The target is the flagellar FliJ protein from Paraperlucidibaca.

Target sequence: MNRSQRLKPVVALAEREESQLAQAYTAQLQQLQAARDKLQQLVHYRADYAVMAEQVPGRPMDLARLQGARLFLQRLSDAIGMQEAEIRRIDALVSKARMSWLGAKRHQQSIDDLVTRYQRQEHHIREKREQHQQDEMASQRLAWRQNAYAS

Starting minibinder sequence: SMKETFEAELEEFAGNPRALRSFLNALKILNDPDLERVFEGVDPDEMTDEEVIEKGREVREELRRIIEEEA

The predicted pose of the binder on its target:
Amino acid sequence: MNRSQRLKPVVALAEREESQLAQAYTAQLQQLQAARDKLQQLVHYRADYAVMAEQVPGRPMDLARLQGARLFLQRLSDAIGMQEAEIRRIDALVSKARMSWLGAKRHQQSIDDLVTRYQRQEHHIREKREQHQQDEMASQRLAWRQNAYAS
Amino acid sequence: SMKETFEAELEEFAGNPRALRSFLNALKILNDPDLERVFEGVDPDEMTDEEVIEKGREVREELRRIIEEEA
Repeated sequence: MNRSQRLKPVVALAEREESQLAQAYTAQLQQLQAARDKLQQLVHYRADYAVMAEQVPGRPMDLARLQGARLFLQRLSDAIGMQEAEIRRIDALVSKARMSWLGAKRHQQSIDDLVTRYQRQEHHIREKREQHQQDEMASQRLAWRQNAYAS
Repeated sequence: SMKETFEAELEEFAGNPRALRSFLNALKILNDPDLERVFEGVDPDEMTDEEVIEKGREVREELRRIIEEEA
């Protein structure tokens, strides 16, 4: 078994590690996008509710309803703040996952380059051996021809 | 209580599907554990006005039941 063939398990391991970290990075990106979408929804729903809570013309607003609207708006504002913190947390996780994936990708490329280098060396050695064998056969054919005349 | 506030707001918006859709979306996204069941598989943005009005009634009924159990 030559050197490039002995590297096959190392290539397979590097490919698996890169693929696993790529999947983890993609999952983190999807989580970040979902968190950003939820923030947009919270901001949108809070804005819509605030407008509708003001748009009850011709009705007396009692104190309980006014306090309830303010309390609900405050709860939505608190959720927005919590969601902003969650996005910052996921952003940090995305950065870590990207760095891990890029490290595995560079490692995989280094191994692929090494395999390519060994395959090129092995091919060159094989070509030299085949040329030598062809030269040997031609020399033997010439010698047999010369021996056939000595009879 | 907060449950009483939600019930009163649903009554306030009972005939207004635009207001109900907005309020139901906001209530769902807050993810109150007591309301998890009534919002399972529900997206008020994909509902018709009639479906939104009916969902508002369903959530209001659930809230009244919870309020009575806590009394």

All structures and binding effects here are computed predictions that only experiments could confirm.

## Round 1: Phe13Tyr/Ala19Phe/Phe23Ala/Ala26Lys

Q: Binder Phe13 rests on target Tyr49, Ala19 on target Met52, Phe23 on target Tyr49 and Phe72, and Ala26 on target Phe72 and Leu76. What does changing all four do?

A: Computed binding goes down sharply, and no reliable complex emerges. Removing the Phe23 ring and placing a charged lysine against a hydrophobic patch are plausible causes, but neither is tested alone.

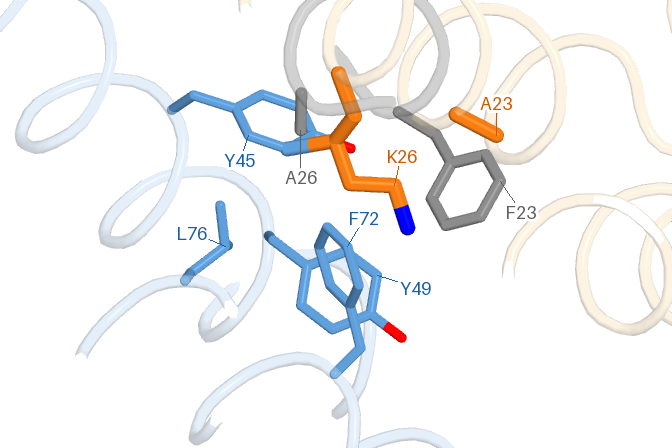
Ala26Lys and Phe23Ala, with old side chains in gray, new ones in orange, and target Tyr45, Tyr49, Phe72 and Leu76 in blue. Each close-up shows one of several predicted models, with close polar atoms joined by dashes; a bond that most other predictions lack is treated as absent in the text.

## Round 2: Ser22Gly

Q: Ser22, in the binder's second helix, lies against target Met52. How does glycine fare there?

A: The variant is predicted to bind worse, and its placement is uncertain. Glycine has no side chain to offer the methionine and tends to loosen helices, either of which could matter.

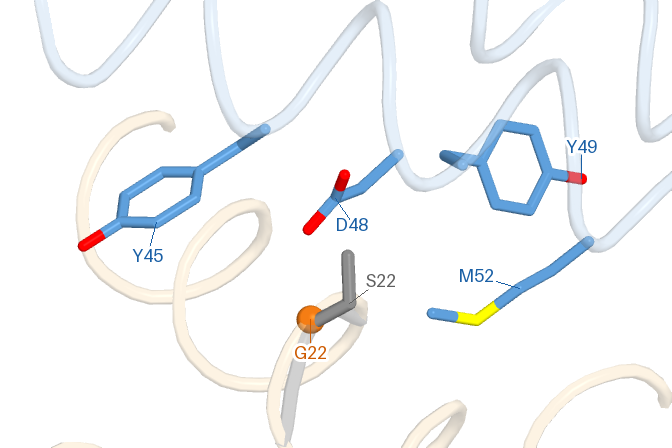
Ser22Gly laid onto the parent's pose, near target Tyr45, Asp48, Tyr49 and Met52.

## Round 3: Asn25Tyr

Q: A turn further along, binder Asn25 leans on target Tyr45 and hydrogen bonds to it. What happens with a tyrosine?

A: Predicted affinity decreases greatly. With no dependable structure to inspect, one guess is that the bulky, rigid ring fits poorly where the small amide sits.

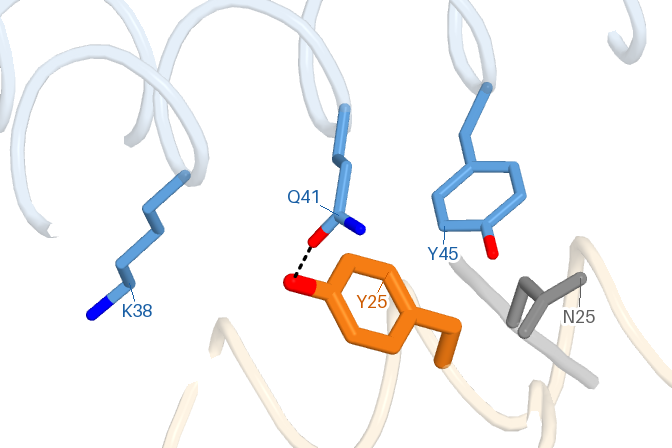
Asn25Tyr with target Lys38, Gln41 and Tyr45.

## Round 4: Asn25Asp

Q: What if the same asparagine, the partner of target Tyr45, becomes aspartate?

A: This is predicted to be very harmful, leaving no clear binding mode. The two side chains are nearly the same shape, which points to chemistry: aspartate gives up a hydrogen bond donor and brings negative charge to a face that carries target Asp48.

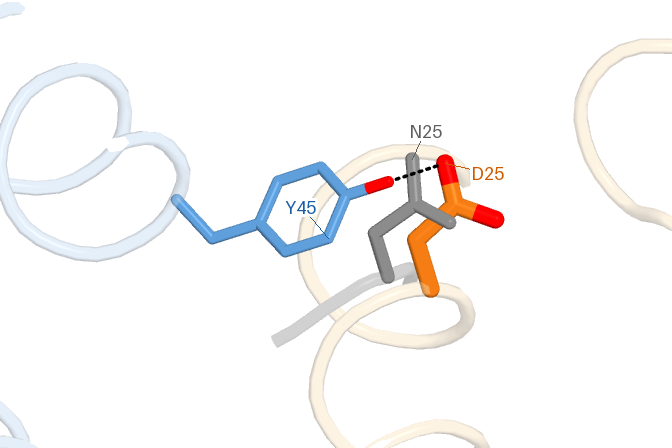
Asn25Asp beside target Tyr45.

## Round 5: Arg18Phe

Q: Binder Arg18, early in the second helix, lies along target Met52. How does phenylalanine compare?

A: Computed binding goes down. Aromatic rings often pair well with methionine, but this one may be too exposed or awkwardly placed. The modelled complex is too uncertain to tell.

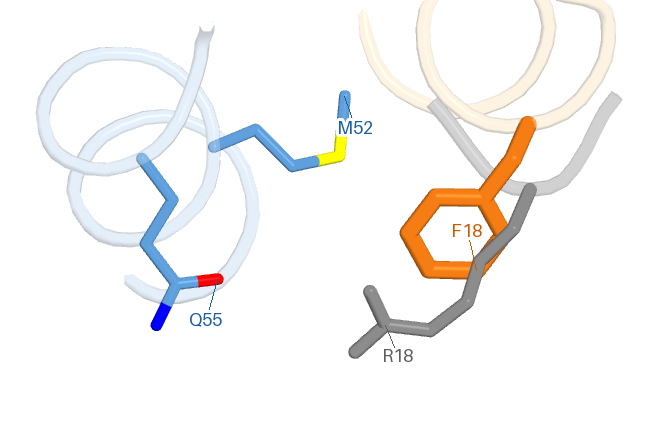
Arg18Phe with target Met52 and Gln55.

## Round 6: Leu30Ala

Q: Leu30, in the binder's second helix, nestles against target Phe72, Arg75 and Leu76. What follows from trimming it to alanine?

A: The design is predicted to bind far worse and has no settled position on the target. Alanine probably cannot reach across this largely hydrophobic patch, suggesting that the leucine is an anchor.

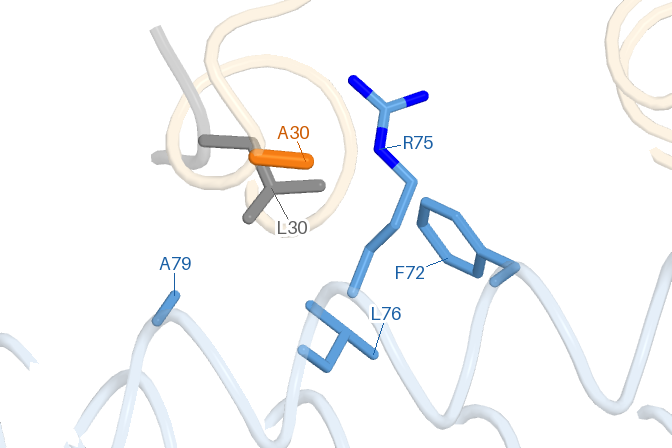
Leu30Ala with target Phe72, Arg75, Leu76 and Ala79.

## Round 7: Glu9Phe

Q: Glu9, in the binder's first helix, only grazes target Tyr49, Arg65 and Ala69. What does phenylalanine do here?

A: It is predicted to be harmless but brings no clear gain, so the parent stays. The ring settles against target Tyr49, Arg65, Gly68 and Ala69, while binder Ala26 loses contact with target Leu76. These effects may cancel.

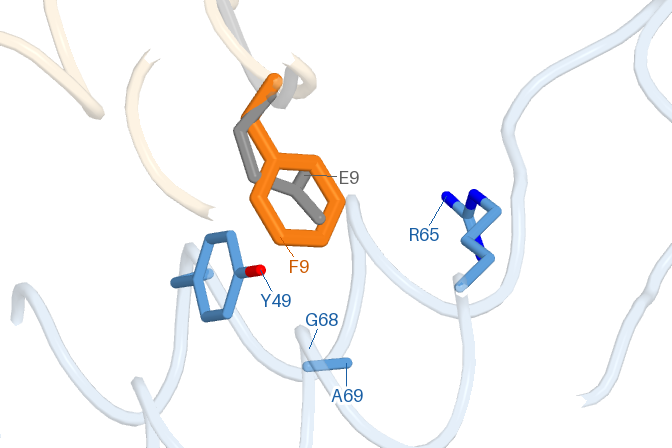
Glu9Phe with target Tyr49, Arg65, Gly68 and Ala69.

## Round 8: Met2Lys/Arg18Gly/Leu30Ile/Asp45Arg

Q: Binder Met2 touches target Leu71, Arg18 touches target Met52, and Leu30 meets target Phe72, Arg75 and Leu76. Asp45, in a binder loop, hydrogen bonds to target Tyr45. How do these replacements fare together?

A: Predicted affinity decreases, and the docking becomes doubtful. Glycine and the beta-branched isoleucine could unsettle the second helix or its packing, though the blame cannot be assigned to any single change.

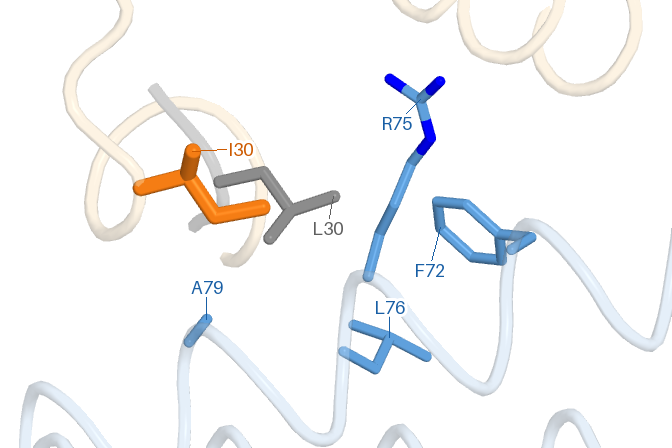
Leu30Ile with target Phe72, Arg75, Leu76 and Ala79.

## Round 9: Phe13Met/Arg18Leu/Asn25Gln/Ile29Arg

Q: Binder Phe13, Arg18 and Asn25 contact target Tyr49, Met52 and Tyr45 respectively, while binder Ile29 sits among target Lys38, Gln41, Leu42 and Tyr45. What comes of replacing all four?

A: Computed binding drops steeply, with no trustworthy arrangement of the chains. The new arginine might repel target Lys38, and methionine might cover target Tyr49 less well than a ring does, but the effects cannot be separated.

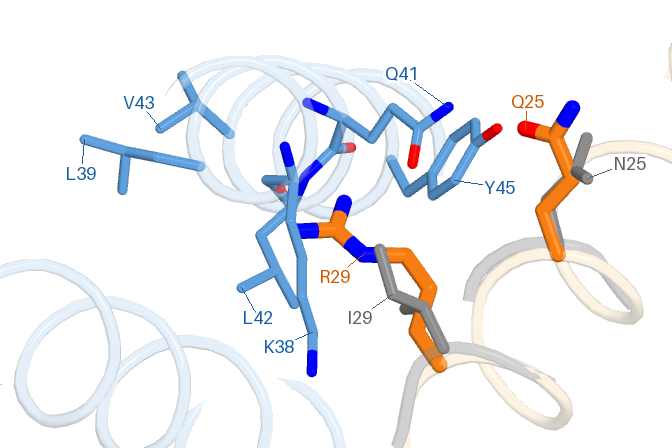
Ile29Arg and Asn25Gln laid onto the parent's pose, near target Lys38, Gln41, Leu42 and Tyr45.

## Round 10: Ala19Leu

Q: Ala19, in the binder's second helix, puts its methyl group against target Met52. What is the effect of leucine?

A: The change is predicted to be harmful, and the new contacts cannot be read reliably. Leucine's branched end may fit poorly against the methionine even though both are hydrophobic.

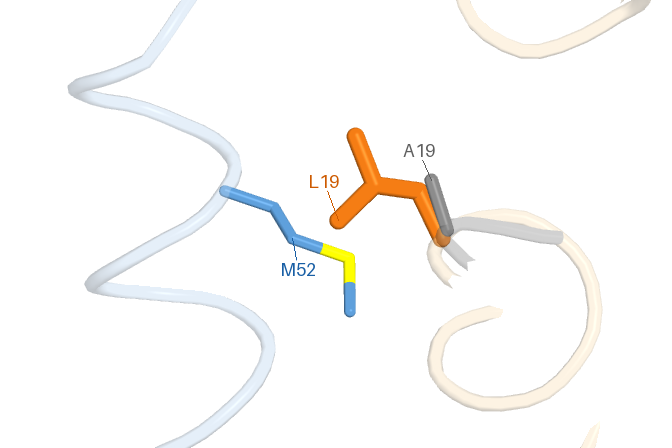
Ala19Leu laid onto the parent's pose, beside target Met52.

## Round 11: Glu9Tyr

Q: Binder Glu9 still lightly brushes target Tyr49, Arg65 and Ala69. How does tyrosine do in its place?

A: This variant is predicted to bind worse and yields no convincing complex. Since phenylalanine is tolerated, the likely difficulty is the added hydroxyl, which may lack room or a hydrogen bond partner.

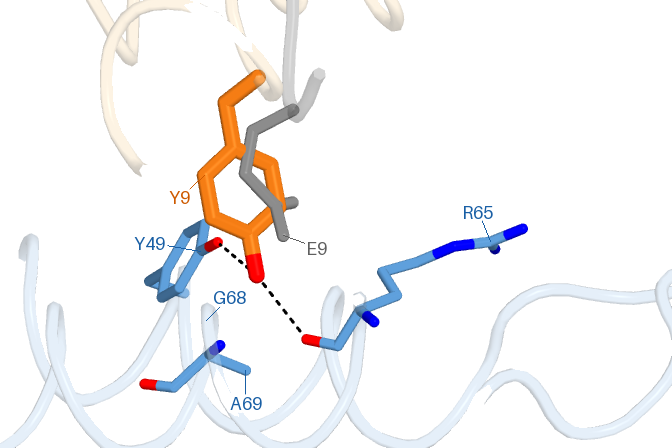
Glu9Tyr with target Tyr49, Arg65, Gly68 and Ala69.

## Round 12: Arg18Pro

Q: What happens when binder Arg18, resting on target Met52, becomes proline?

A: Predicted affinity is about unchanged, and the parent is kept. Proline only skims target Met52, so the arginine's packing seems dispensable. Proline is often accepted near the start of a helix, which may explain why it fares better than phenylalanine.

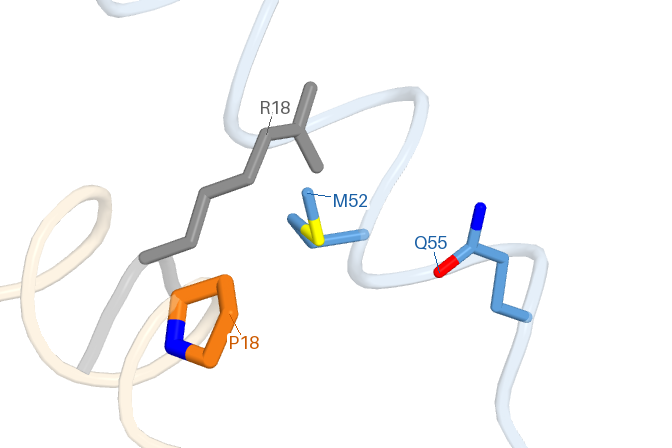
Arg18Pro with target Met52 and Gln55.

## Round 13: Asn25Lys

Q: Binder Asn25 retains its packing and hydrogen bond with target Tyr45. What does lysine do there?

A: Computed binding goes down, though less than with tyrosine or aspartate. The binding geometry is unresolved. A flexible, positive side chain may suit the area near target Asp48 better than those two while still failing to replace the amide's contacts.

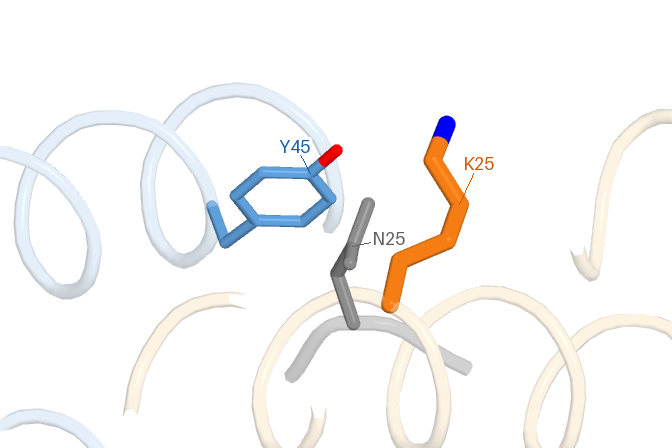
Asn25Lys beside target Tyr45.

## Round 14: Ala19Lys

Q: How does lysine fare in place of binder Ala19, which touches target Met52?

A: It is predicted to be helpful, and this design becomes the parent. Lysine keeps the contact with target Met52 and hydrogen bonds to the backbone of target Gln55. Unlike leucine, its unbranched chain can plausibly run past the methionine and deliver a polar tip beyond it.

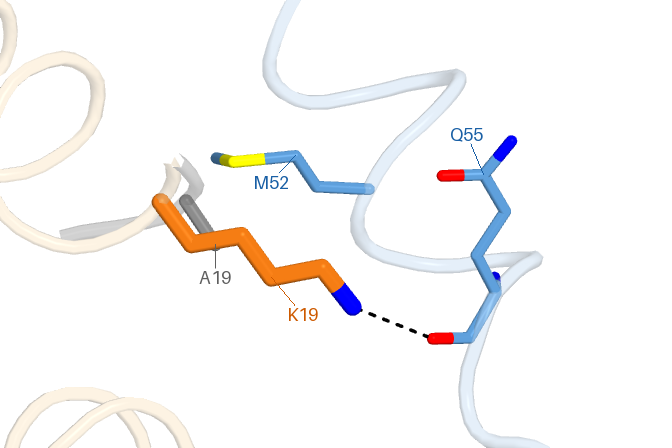
Ala19Lys with target Met52 and Gln55.

## Round 15: Glu9Lys/Glu12Leu/Asn25His/Asp32Glu

Q: In the new parent, binder Glu9 touches target Tyr49, and both Glu9 and Glu12 form salt bridges with target Arg65. Binder Asn25 rests on target Tyr45, while Asp32, in a binder loop, has no steady partner. What do the four changes do?

A: Predicted affinity decreases markedly, and the binder cannot be placed with confidence. Losing both acids near target Arg65 may contribute, as may a ring at binder position 25, but neither is isolated here.

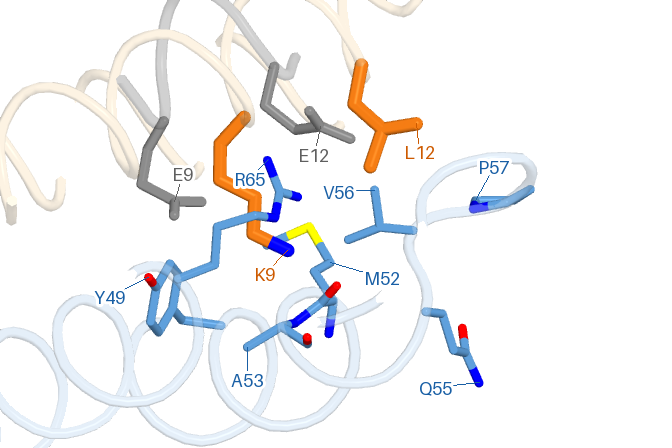
Glu9Lys and Glu12Leu with target residues including Tyr49, Ala53, Val56 and Arg65.

## Round 16: Glu12Arg

Q: Glu12, in the binder's first helix, lies against target Arg65 and pairs with its charge. What does reversing the glutamate's charge do?

A: The variant is predicted to bind better and becomes the parent, keeping Lys19. Binder Arg12 hydrogen bonds to the backbone of target Ala53 and packs against target Ala53 and Arg65. This apparently outweighs the lost salt bridge, the closeness of like charges, and a lost contact between binder Leu27 and target Phe72.

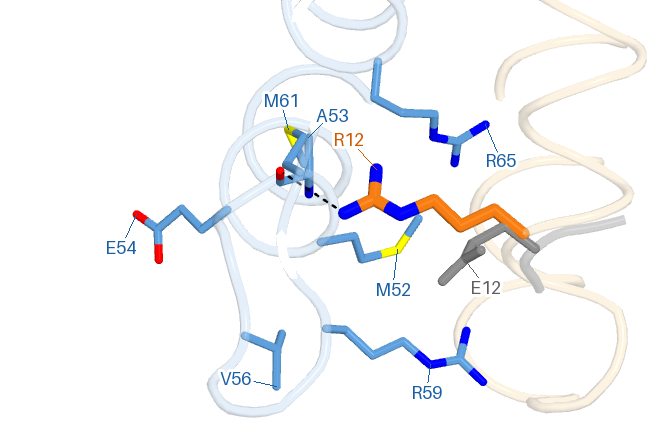
Glu12Arg with target residues including Ala53, Val56, Arg59 and Arg65.

## Round 17: Thr5Val/Lys19Ala/Asn25Arg/Ile29Ala

Q: Binder Thr5 touches target Gly68, Lys19 now simply rests on target Met52, Asn25 meets target Tyr45, and Ile29 contacts target Lys38, Gln41, Leu42 and Tyr45. What results from changing all four, including restoring Ala19?

A: Computed binding goes up, and all four changes are kept. Binder Val5 covers target Gly68 and Leu71, and Ala19 still touches target Met52. Binder Arg25 lies along target Tyr45, hydrogen bonds to target His44 and forms a salt bridge with target Asp48. Binder Ala29 touches target Tyr45, and its backbone hydrogen bonds to target Lys38.

Elsewhere, binder Phe13, Ala26 and Leu27 gain contacts with target Val56, Leu76 and Phe72 respectively, and the charges of binder Arg12 and target Arg65 move apart. Binder Met2 and Glu9 stop packing against target Leu71 and Tyr49. Arginine's broad head at position 25 may link partners that lysine cannot, and the smaller Ala29 may let the helix reseat, but the gain belongs to the group.

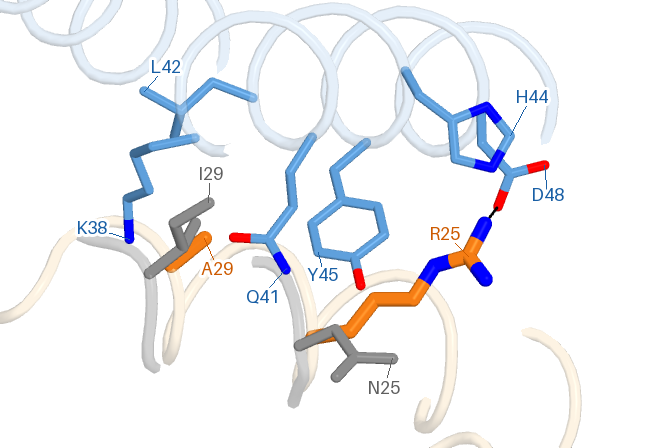
Ile29Ala and Asn25Arg with target Lys38, Gln41, Leu42, His44, Tyr45 and Asp48.

## What the predictions favor

The best design is the starting binder with Thr5Val/Glu12Arg/Asn25Arg/Ile29Ala. It is predicted to bind far better than the start, with a confidently modelled interface.

Final sequence: SMKEVFEAELERFAGNPRALRSFLRALKALNDPDLERVFEGVDPDEMTDEEVIEKGREVREELRRIIEEEA

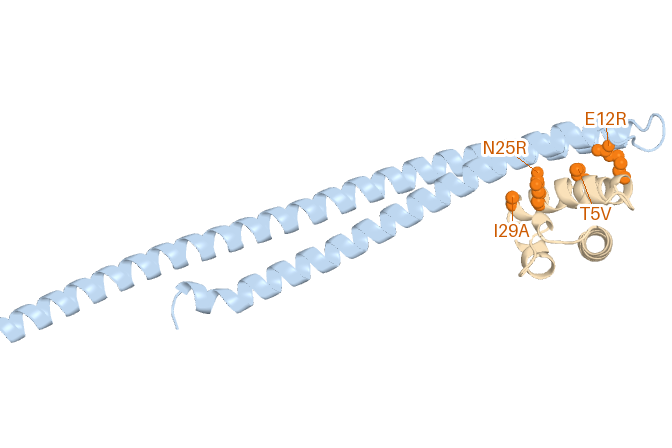
The final complex, with the target in pale blue, the binder in pale orange, and side chains that differ from the start as orange spheres.

The predictions favor a hydrophobic center, with binder Phe6, Phe13, Phe23, Ala26, Leu27 and Leu30 covering target Tyr49, Phe72 and Leu76. The evidence is most direct for Leu30, where alanine is very costly.

Around that center, they favor long side chains that donate hydrogen bonds. Binder Arg12 reaches the backbone of target Ala53 and Val56, while binder Glu11 pairs with target Arg65. Binder Arg25 engages target His44, Tyr45 and Asp48, although it is supported only in combination, alongside a hydrophobic Val5 and a small Ala29. Facing target Met52, the binder does well with serine at 22, alanine or lysine at 19, and arginine or proline at 18.

The binder changes to avoid, according to the predictions, are tyrosine at 9, phenylalanine at 18, leucine at 19, glycine at 22, alanine at 30, and lysine or especially tyrosine or aspartate at 25. Extra hydrophobic bulk at the rim brings no computed gain in any single change tried, so the favored binder keeps its center packed and offers well-placed polar groups at the edges.